Student: Which surface does this nanobody cover?

Tutor: A mostly helical face of a bacterial plasmid stabilization system protein. All structures and binding effects here come from computation, not measurement.

Student: The target is: MSHMFALRFAKSAAKGLARMPQGTARRMLGELKTIAADPAAYRGDWKPLQGSPFWRLRVGDWRAICEVQRGELVLLVVKVAPRGDVYK

The starting binder, numbered sequentially rather than by antibody convention, is: EVQLVESGGGLVQPGGSLTLSCAASGFTSNYVVMAWYRQAPGKKRELVAGVLSPGDTFYMDSVKGRFTISRDNAKNSVYLQMNSLRAEDTAVYYCAAIVNISNPKWYYYWGQGTLVTVSS

Each round edits the best binder so far, the parent. Its CDR3 residue Tyr108 rests against target Gln22 and Ala25. What is your verdict on Tyr108 to Asn?

Tutor: Very unfavourable; predicted binding drops sharply. No reliable complex emerges, perhaps because Asn is too short to cover that patch.

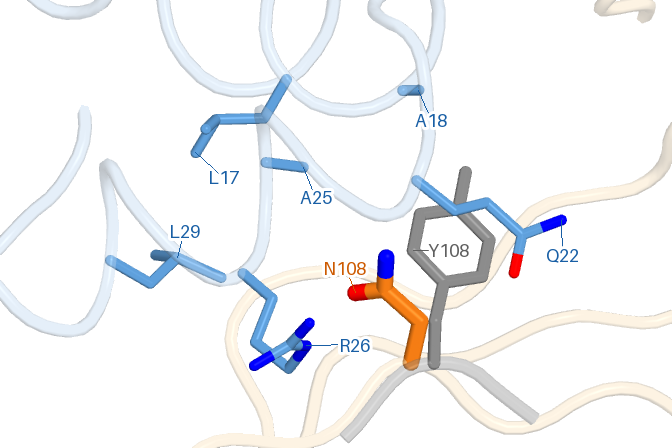
Tyr108 to Asn near target Gln22 and Ala25, with the old side chain gray, the new orange and target residues blue. Each close-up shows one of several predicted models, with close polar atoms joined by dashes; a bond that most other predictions lack is treated as absent in the text.

Student: In CDR2, Phe58 touches target Lys11, Ala14 and Lys15. True or false: Phe58 to Gln with Tyr108 to Val boosts affinity.

Tutor: False; expected affinity falls steeply, leaving the pose uncertain. Losing either ring could be responsible.

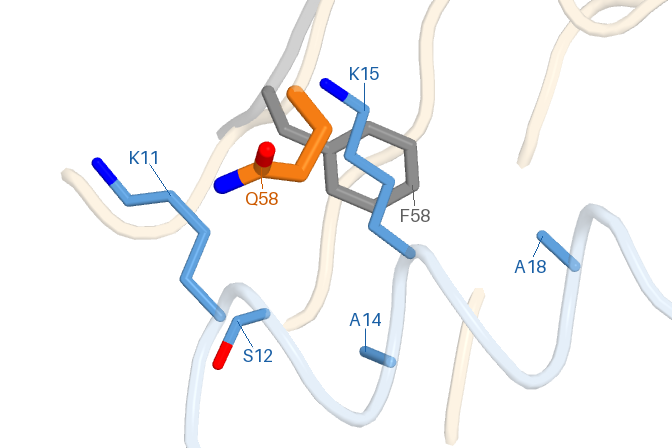
Phe58 to Gln, overlaid on the parent's pose, near target Lys11, Ala14 and Lys15.

Student: CDR3's Trp106 touches target Leu29 and hydrogen-bonds to its backbone, while its own backbone bonds to target Arg26. Does Trp106 to Phe improve or worsen binding?

Tutor: It improves predicted binding and is carried forward. Phe loses the Leu29 hydrogen bond, keeps the other contacts and adds target Lys33. Binder Asn100 and Asn103 also reach Lys33, and binder Asp56 meets target Lys11, suggesting that the smaller ring lets the interface resettle.

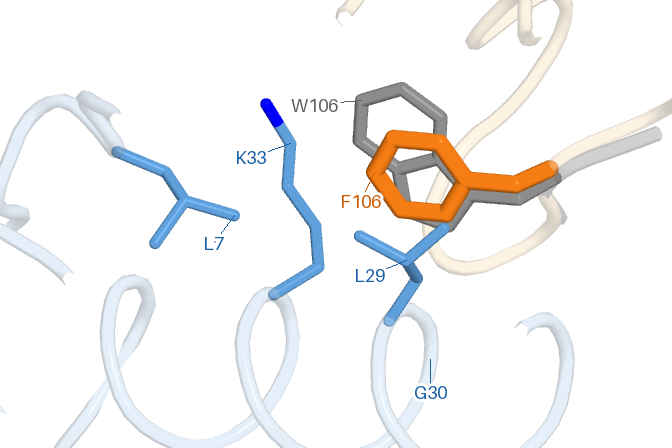
Trp106 to Phe near target Leu29 and Lys33.

Student: CDR1's Val32 sits against target Phe9. Is Val32 to Asn neutral?

Tutor: No, it is predicted to be highly detrimental, with no dependable pose. A polar amide probably suits that greasy ring poorly.

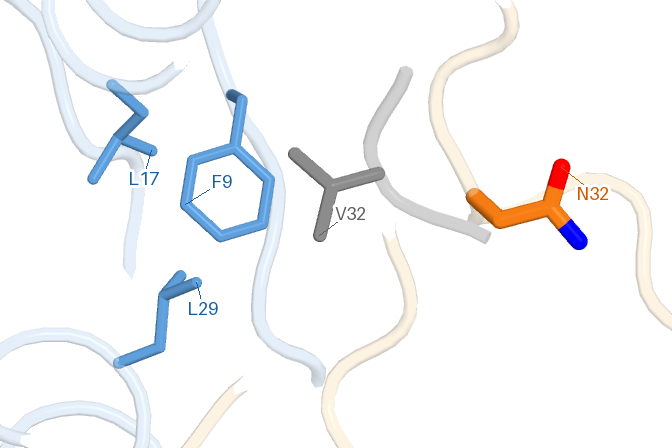
Val32 to Asn, overlaid on the parent's pose, near target Phe9, Leu17 and Leu29.

Student: Tyr108 now touches target Gln22 and Arg26. Does Tyr108 to Trp strengthen or weaken binding?

Tutor: Neither; predicted binding stays about the same, so Tyr remains. Trp covers target Leu17, Ala18, Gln22 and Ala25, apparently trading one adequate fit for another.

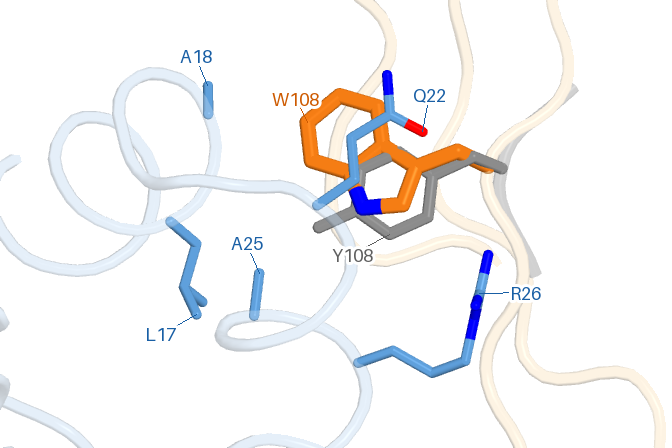
Tyr108 to Trp near target Leu17, Ala18, Gln22 and Ala25.

Student: In CDR3, Asn100 hydrogen-bonds to target Lys33 and Asn103 leans on it. How do you rate Asn100 to Glu, Asn103 to Tyr and Tyr108 to Asp together?

Tutor: Very unfavourable; computed binding plunges, without a trustworthy pose. Short, charged Asp may fit badly, but no edit is isolated.

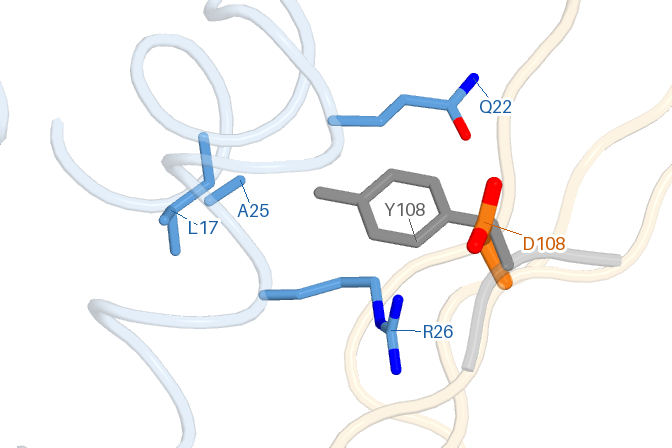
Tyr108 to Asp, overlaid on the parent's pose, near target Gln22 and Arg26.

Student: True or false: Tyr108 to Leu, beside target Gln22 and Arg26, raises affinity.

Tutor: False; predicted affinity is far lower and the placement unresolved. Hydrophobicity alone seems insufficient here.

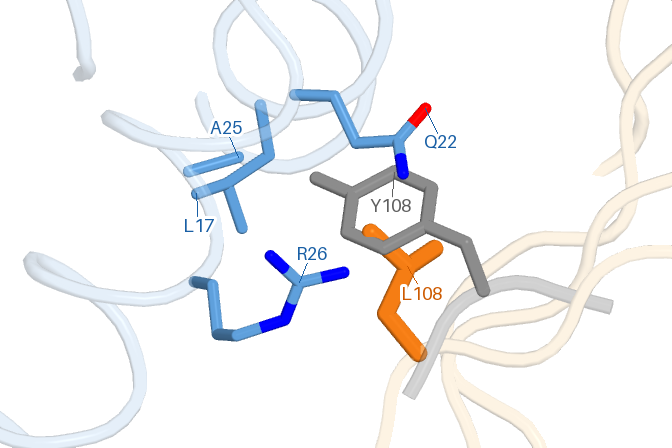
Tyr108 to Leu near target Gln22 and Arg26.

Student: CDR2's Asp56 touches target Lys11, and Phe58 covers target Ala14 and Lys15. Do Asp56 to Gly, Phe58 to Ile and Tyr108 to Val improve or worsen binding?

Tutor: They greatly worsen modelled binding, and no clear pose forms. All three shrink contacting side chains, so any could contribute.

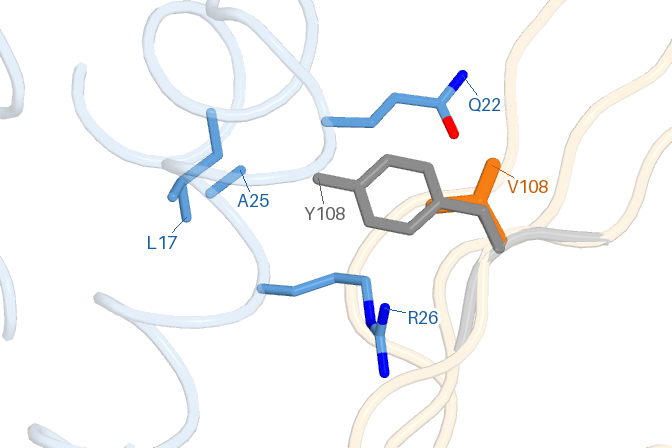
Tyr108 to Val, overlaid on the parent's pose, near target Gln22 and Arg26.

Student: CDR2's Leu52 lies against target Phe9, Lys11 and Ala14. Is Leu52 to Pro with Asn103 to Arg neutral?

Tutor: No, it is severely detrimental in the prediction, with no convincing complex. Proline might distort the loop, or Arg might repel target Lys33.

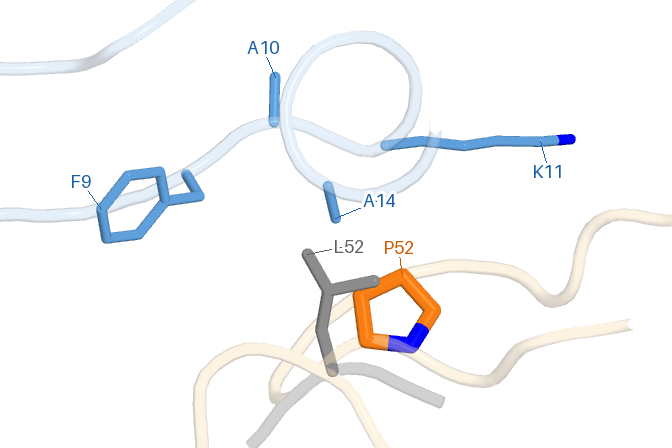
Leu52 to Pro near target Phe9, Lys11 and Ala14.

Student: Does Tyr108 to Arg, replacing the ring against target Gln22 and Arg26, strengthen or weaken binding?

Tutor: It is predicted to weaken it greatly. Without a reliable pose, contacts cannot tell us why.

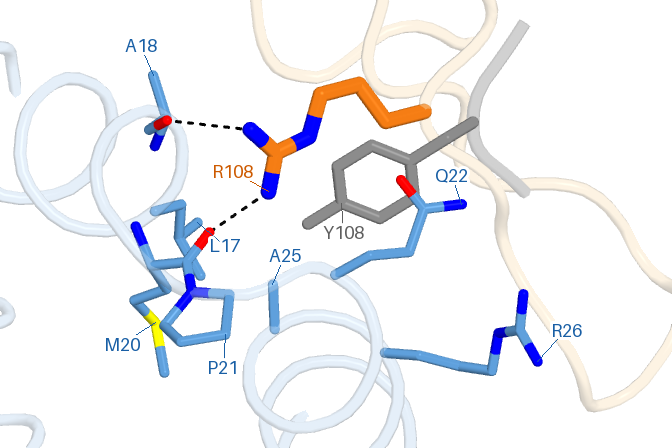
Tyr108 to Arg near target Leu17, Gln22 and Arg26.

Student: Back at the asparagines touching target Lys33, what is your verdict on Asn100 to Glu with Asn103 to Phe?

Tutor: Favourable; predicted binding rises, and this becomes the parent. Glu100 forms a salt bridge with target Lys33, while Phe103 lies across that lysine and target Ala37. Charge pairing and nonpolar packing may both help.

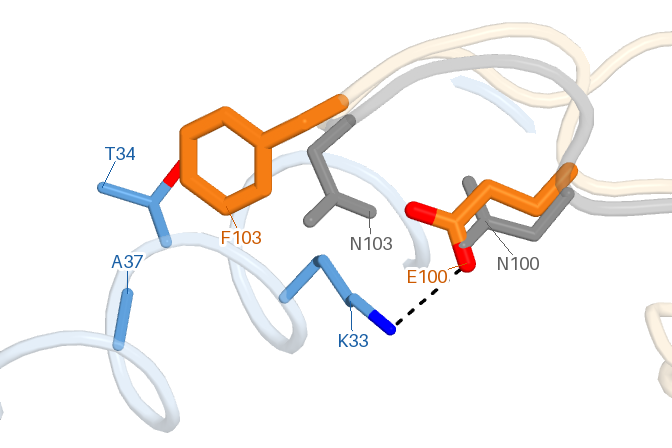
Asn100 to Glu and Asn103 to Phe near target Lys33 and Ala37.

Student: CDR2's Thr57 only grazes target Lys11. True or false: Thr57 to Trp boosts affinity.

Tutor: False; computed affinity stays about level, and the parent stands. Trp remains peripheral, and a new salt bridge from binder Asp56 to target Lys11 brings no evident benefit.

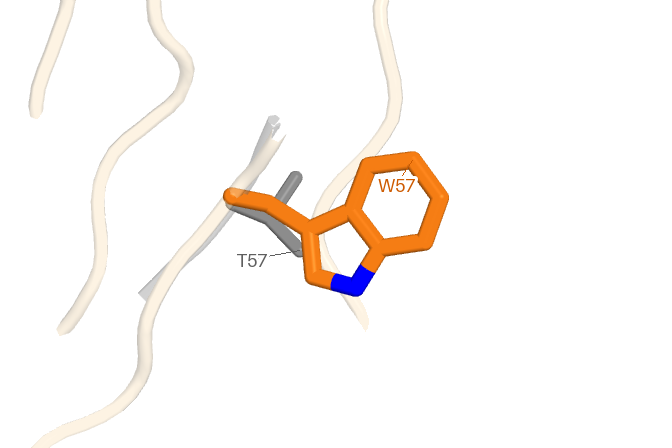
Thr57 to Trp, with no target residue close enough to show.

Student: Does Leu52 to Asp, against target Phe9, Lys11 and Ala14, improve or worsen binding?

Tutor: It worsens predicted binding. Asp hardly reaches those residues, and binder Met60 loses target Lys15, although binder Phe58 gains contacts. Despite the lysine, this spot seems to prefer nonpolar bulk.

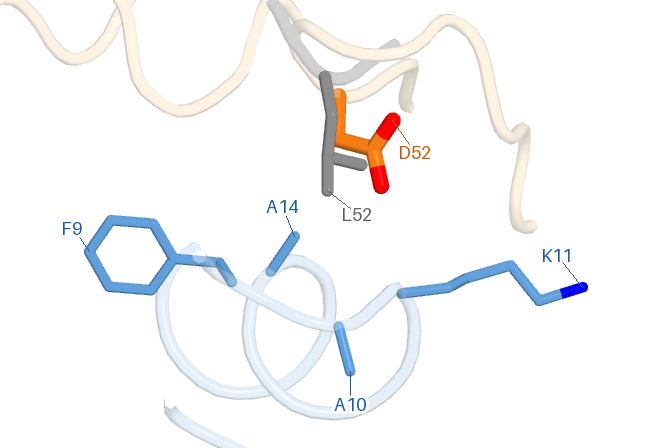
Leu52 to Asp near target Phe9, Lys11 and Ala14.

Student: Glu100 pairs with target Lys33. Is Glu100 to Leu neutral?

Tutor: No, modelled binding suffers badly. Leu only brushes the lysine, and contacts with target Phe9, Lys11 and Arg26 loosen or shift. The missing salt bridge is the likely cause.

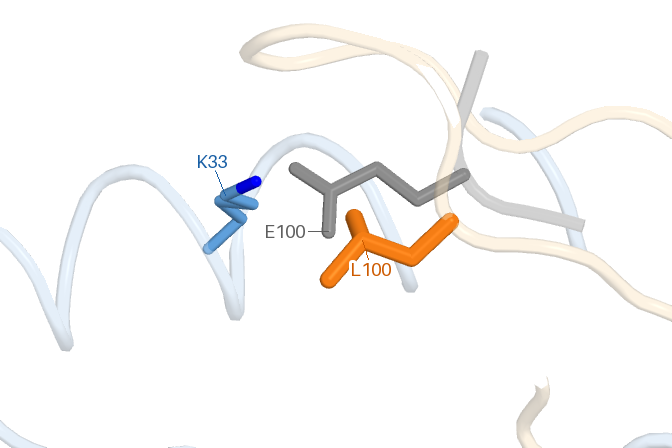
Glu100 to Leu near target Lys33.

Student: Val32 touches target Phe9, Phe103 target Lys33 and Ala37, and CDR3's Tyr107 target Arg26. Do Val32 to Ile, Phe103 to Glu and Tyr107 to Trp strengthen or weaken binding?

Tutor: They are predicted to weaken it sharply. Ile adds target Leu29, Glu103 pairs with Lys33 but leaves Ala37, and Trp finds no stable contact. Lost packing may outweigh the gains, though no single edit can be blamed.

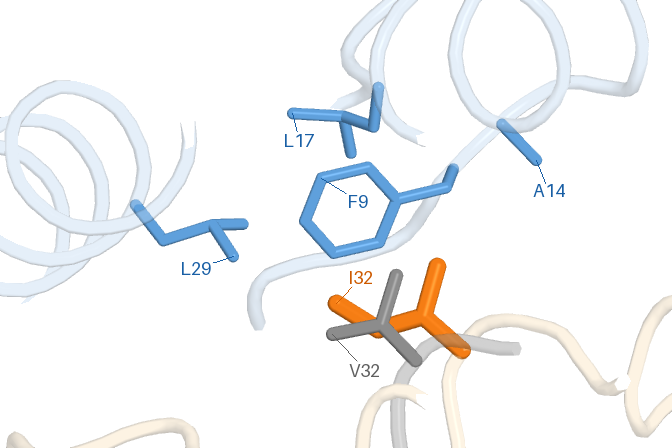
Val32 to Ile near target Phe9 and Leu29.

Student: Tyr108 currently touches target Gln22, Ala25 and Arg26. How do you judge Phe103 to Tyr, Tyr107 to Ala and Tyr108 to Asp?

Tutor: Very unfavourable; expected binding drops steeply and the pose is uncertain. Removing two neighbouring rings plausibly strips packing from that helix.

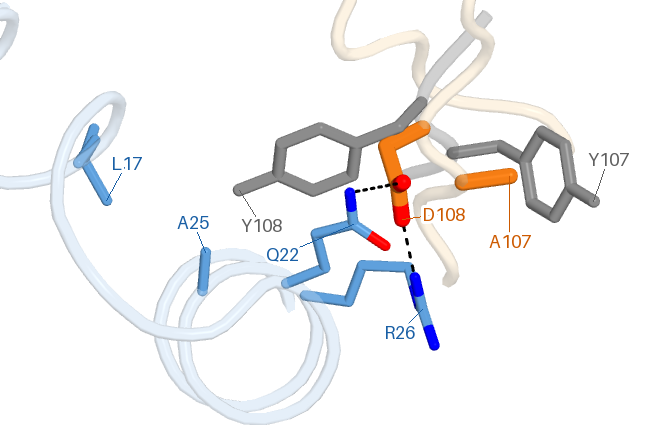
Tyr107 to Ala and Tyr108 to Asp near target Gln22, Ala25 and Arg26.

Student: CDR3's Pro104 nestles against target Gly30 and Lys33. True or false: Pro104 to Trp raises affinity.

Tutor: False; predicted affinity falls a long way. Trp keeps Lys33 but loses Gly30, while binder Phe103 picks up target Met4. Compact, rigid proline may hold the loop in shape.

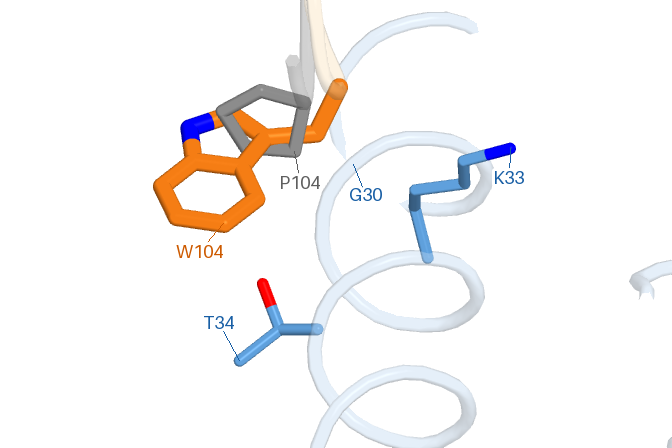
Pro104 to Trp near target Gly30 and Lys33.

Student: Take the rings on target Lys33, Arg26 and Gln22 again. Do Phe103 to Tyr, Tyr107 to Asn and Tyr108 to Arg improve or worsen binding?

Tutor: They improve predicted binding, and all are kept. Tyr103 retains target Lys33 and Ala37, and Asn107 hydrogen-bonds to target Gln22. Arg108 bonds to the backbone of target Leu17 and Met20, and through its own backbone to Gln22. Arg108 alone fares badly in an earlier parent, so its changed neighbours may let it reach these partners.

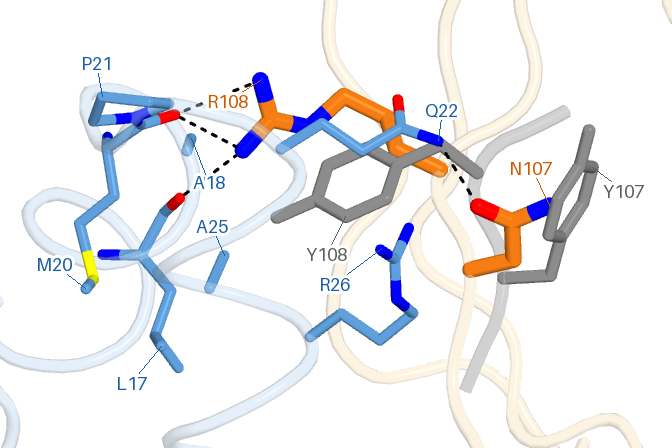
Tyr107 to Asn and Tyr108 to Arg near target Leu17, Met20 and Gln22.

Student: CDR2's Tyr59 skims target Lys15, and Glu100 still pairs with target Lys33. Does Tyr59 to Arg with Glu100 to Gln strengthen or weaken binding?

Tutor: It is predicted to weaken it greatly. Arg59 stays marginal, Gln loses the salt bridge, and binder Leu47 leaves target Arg19. Given the Leu100 result, the lost charge is the likelier cause, though it is not isolated here.

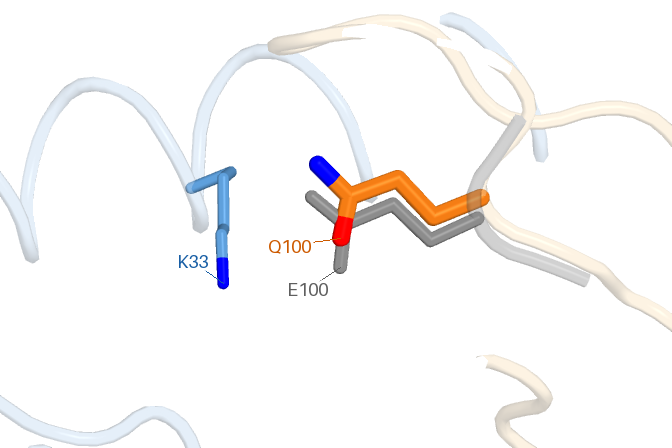
Glu100 to Gln near target Lys33.

Student: Which design is best overall?

Tutor: The one carrying Asn100 to Glu, Asn103 to Tyr, Trp106 to Phe, Tyr107 to Asn and Tyr108 to Arg. Its interface is confidently modelled, and its predicted binding far exceeds the start's: EVQLVESGGGLVQPGGSLTLSCAASGFTSNYVVMAWYRQAPGKKRELVAGVLSPGDTFYMDSVKGRFTISRDNAKNSVYLQMNSLRAEDTAVYYCAAIVEISYPKFNRYWGQGTLVTVSS

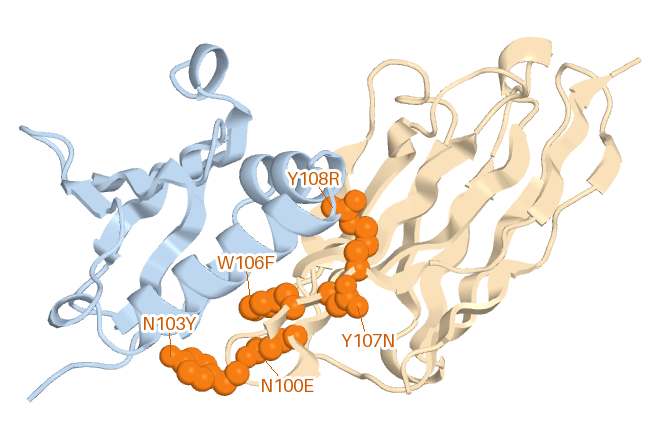
The final complex, with the target pale blue, the binder pale orange and side chains differing from the start as orange spheres.

Student: What does this target want from a binder?

Tutor: The predictions favour surrounding target Lys33 with a negative charge at binder position 100, an aromatic ring at 103, proline at 104 and Phe at 106. They favour nonpolar binder residues Val32 and Leu52 against target Phe9. Binder Phe58 covers target Ala14 and Lys15, and framework Tyr37 and Leu47 meet target Ala18, though none is edited alone.

At binder position 108, they favour a large aromatic ring, or Arg bonding to the target backbone when accompanied by Glu100, Tyr103 and Asn107. They argue against small or aliphatic residues at 108, polar ones at 32 or 52, bulk at 104, and removing the charge at 100.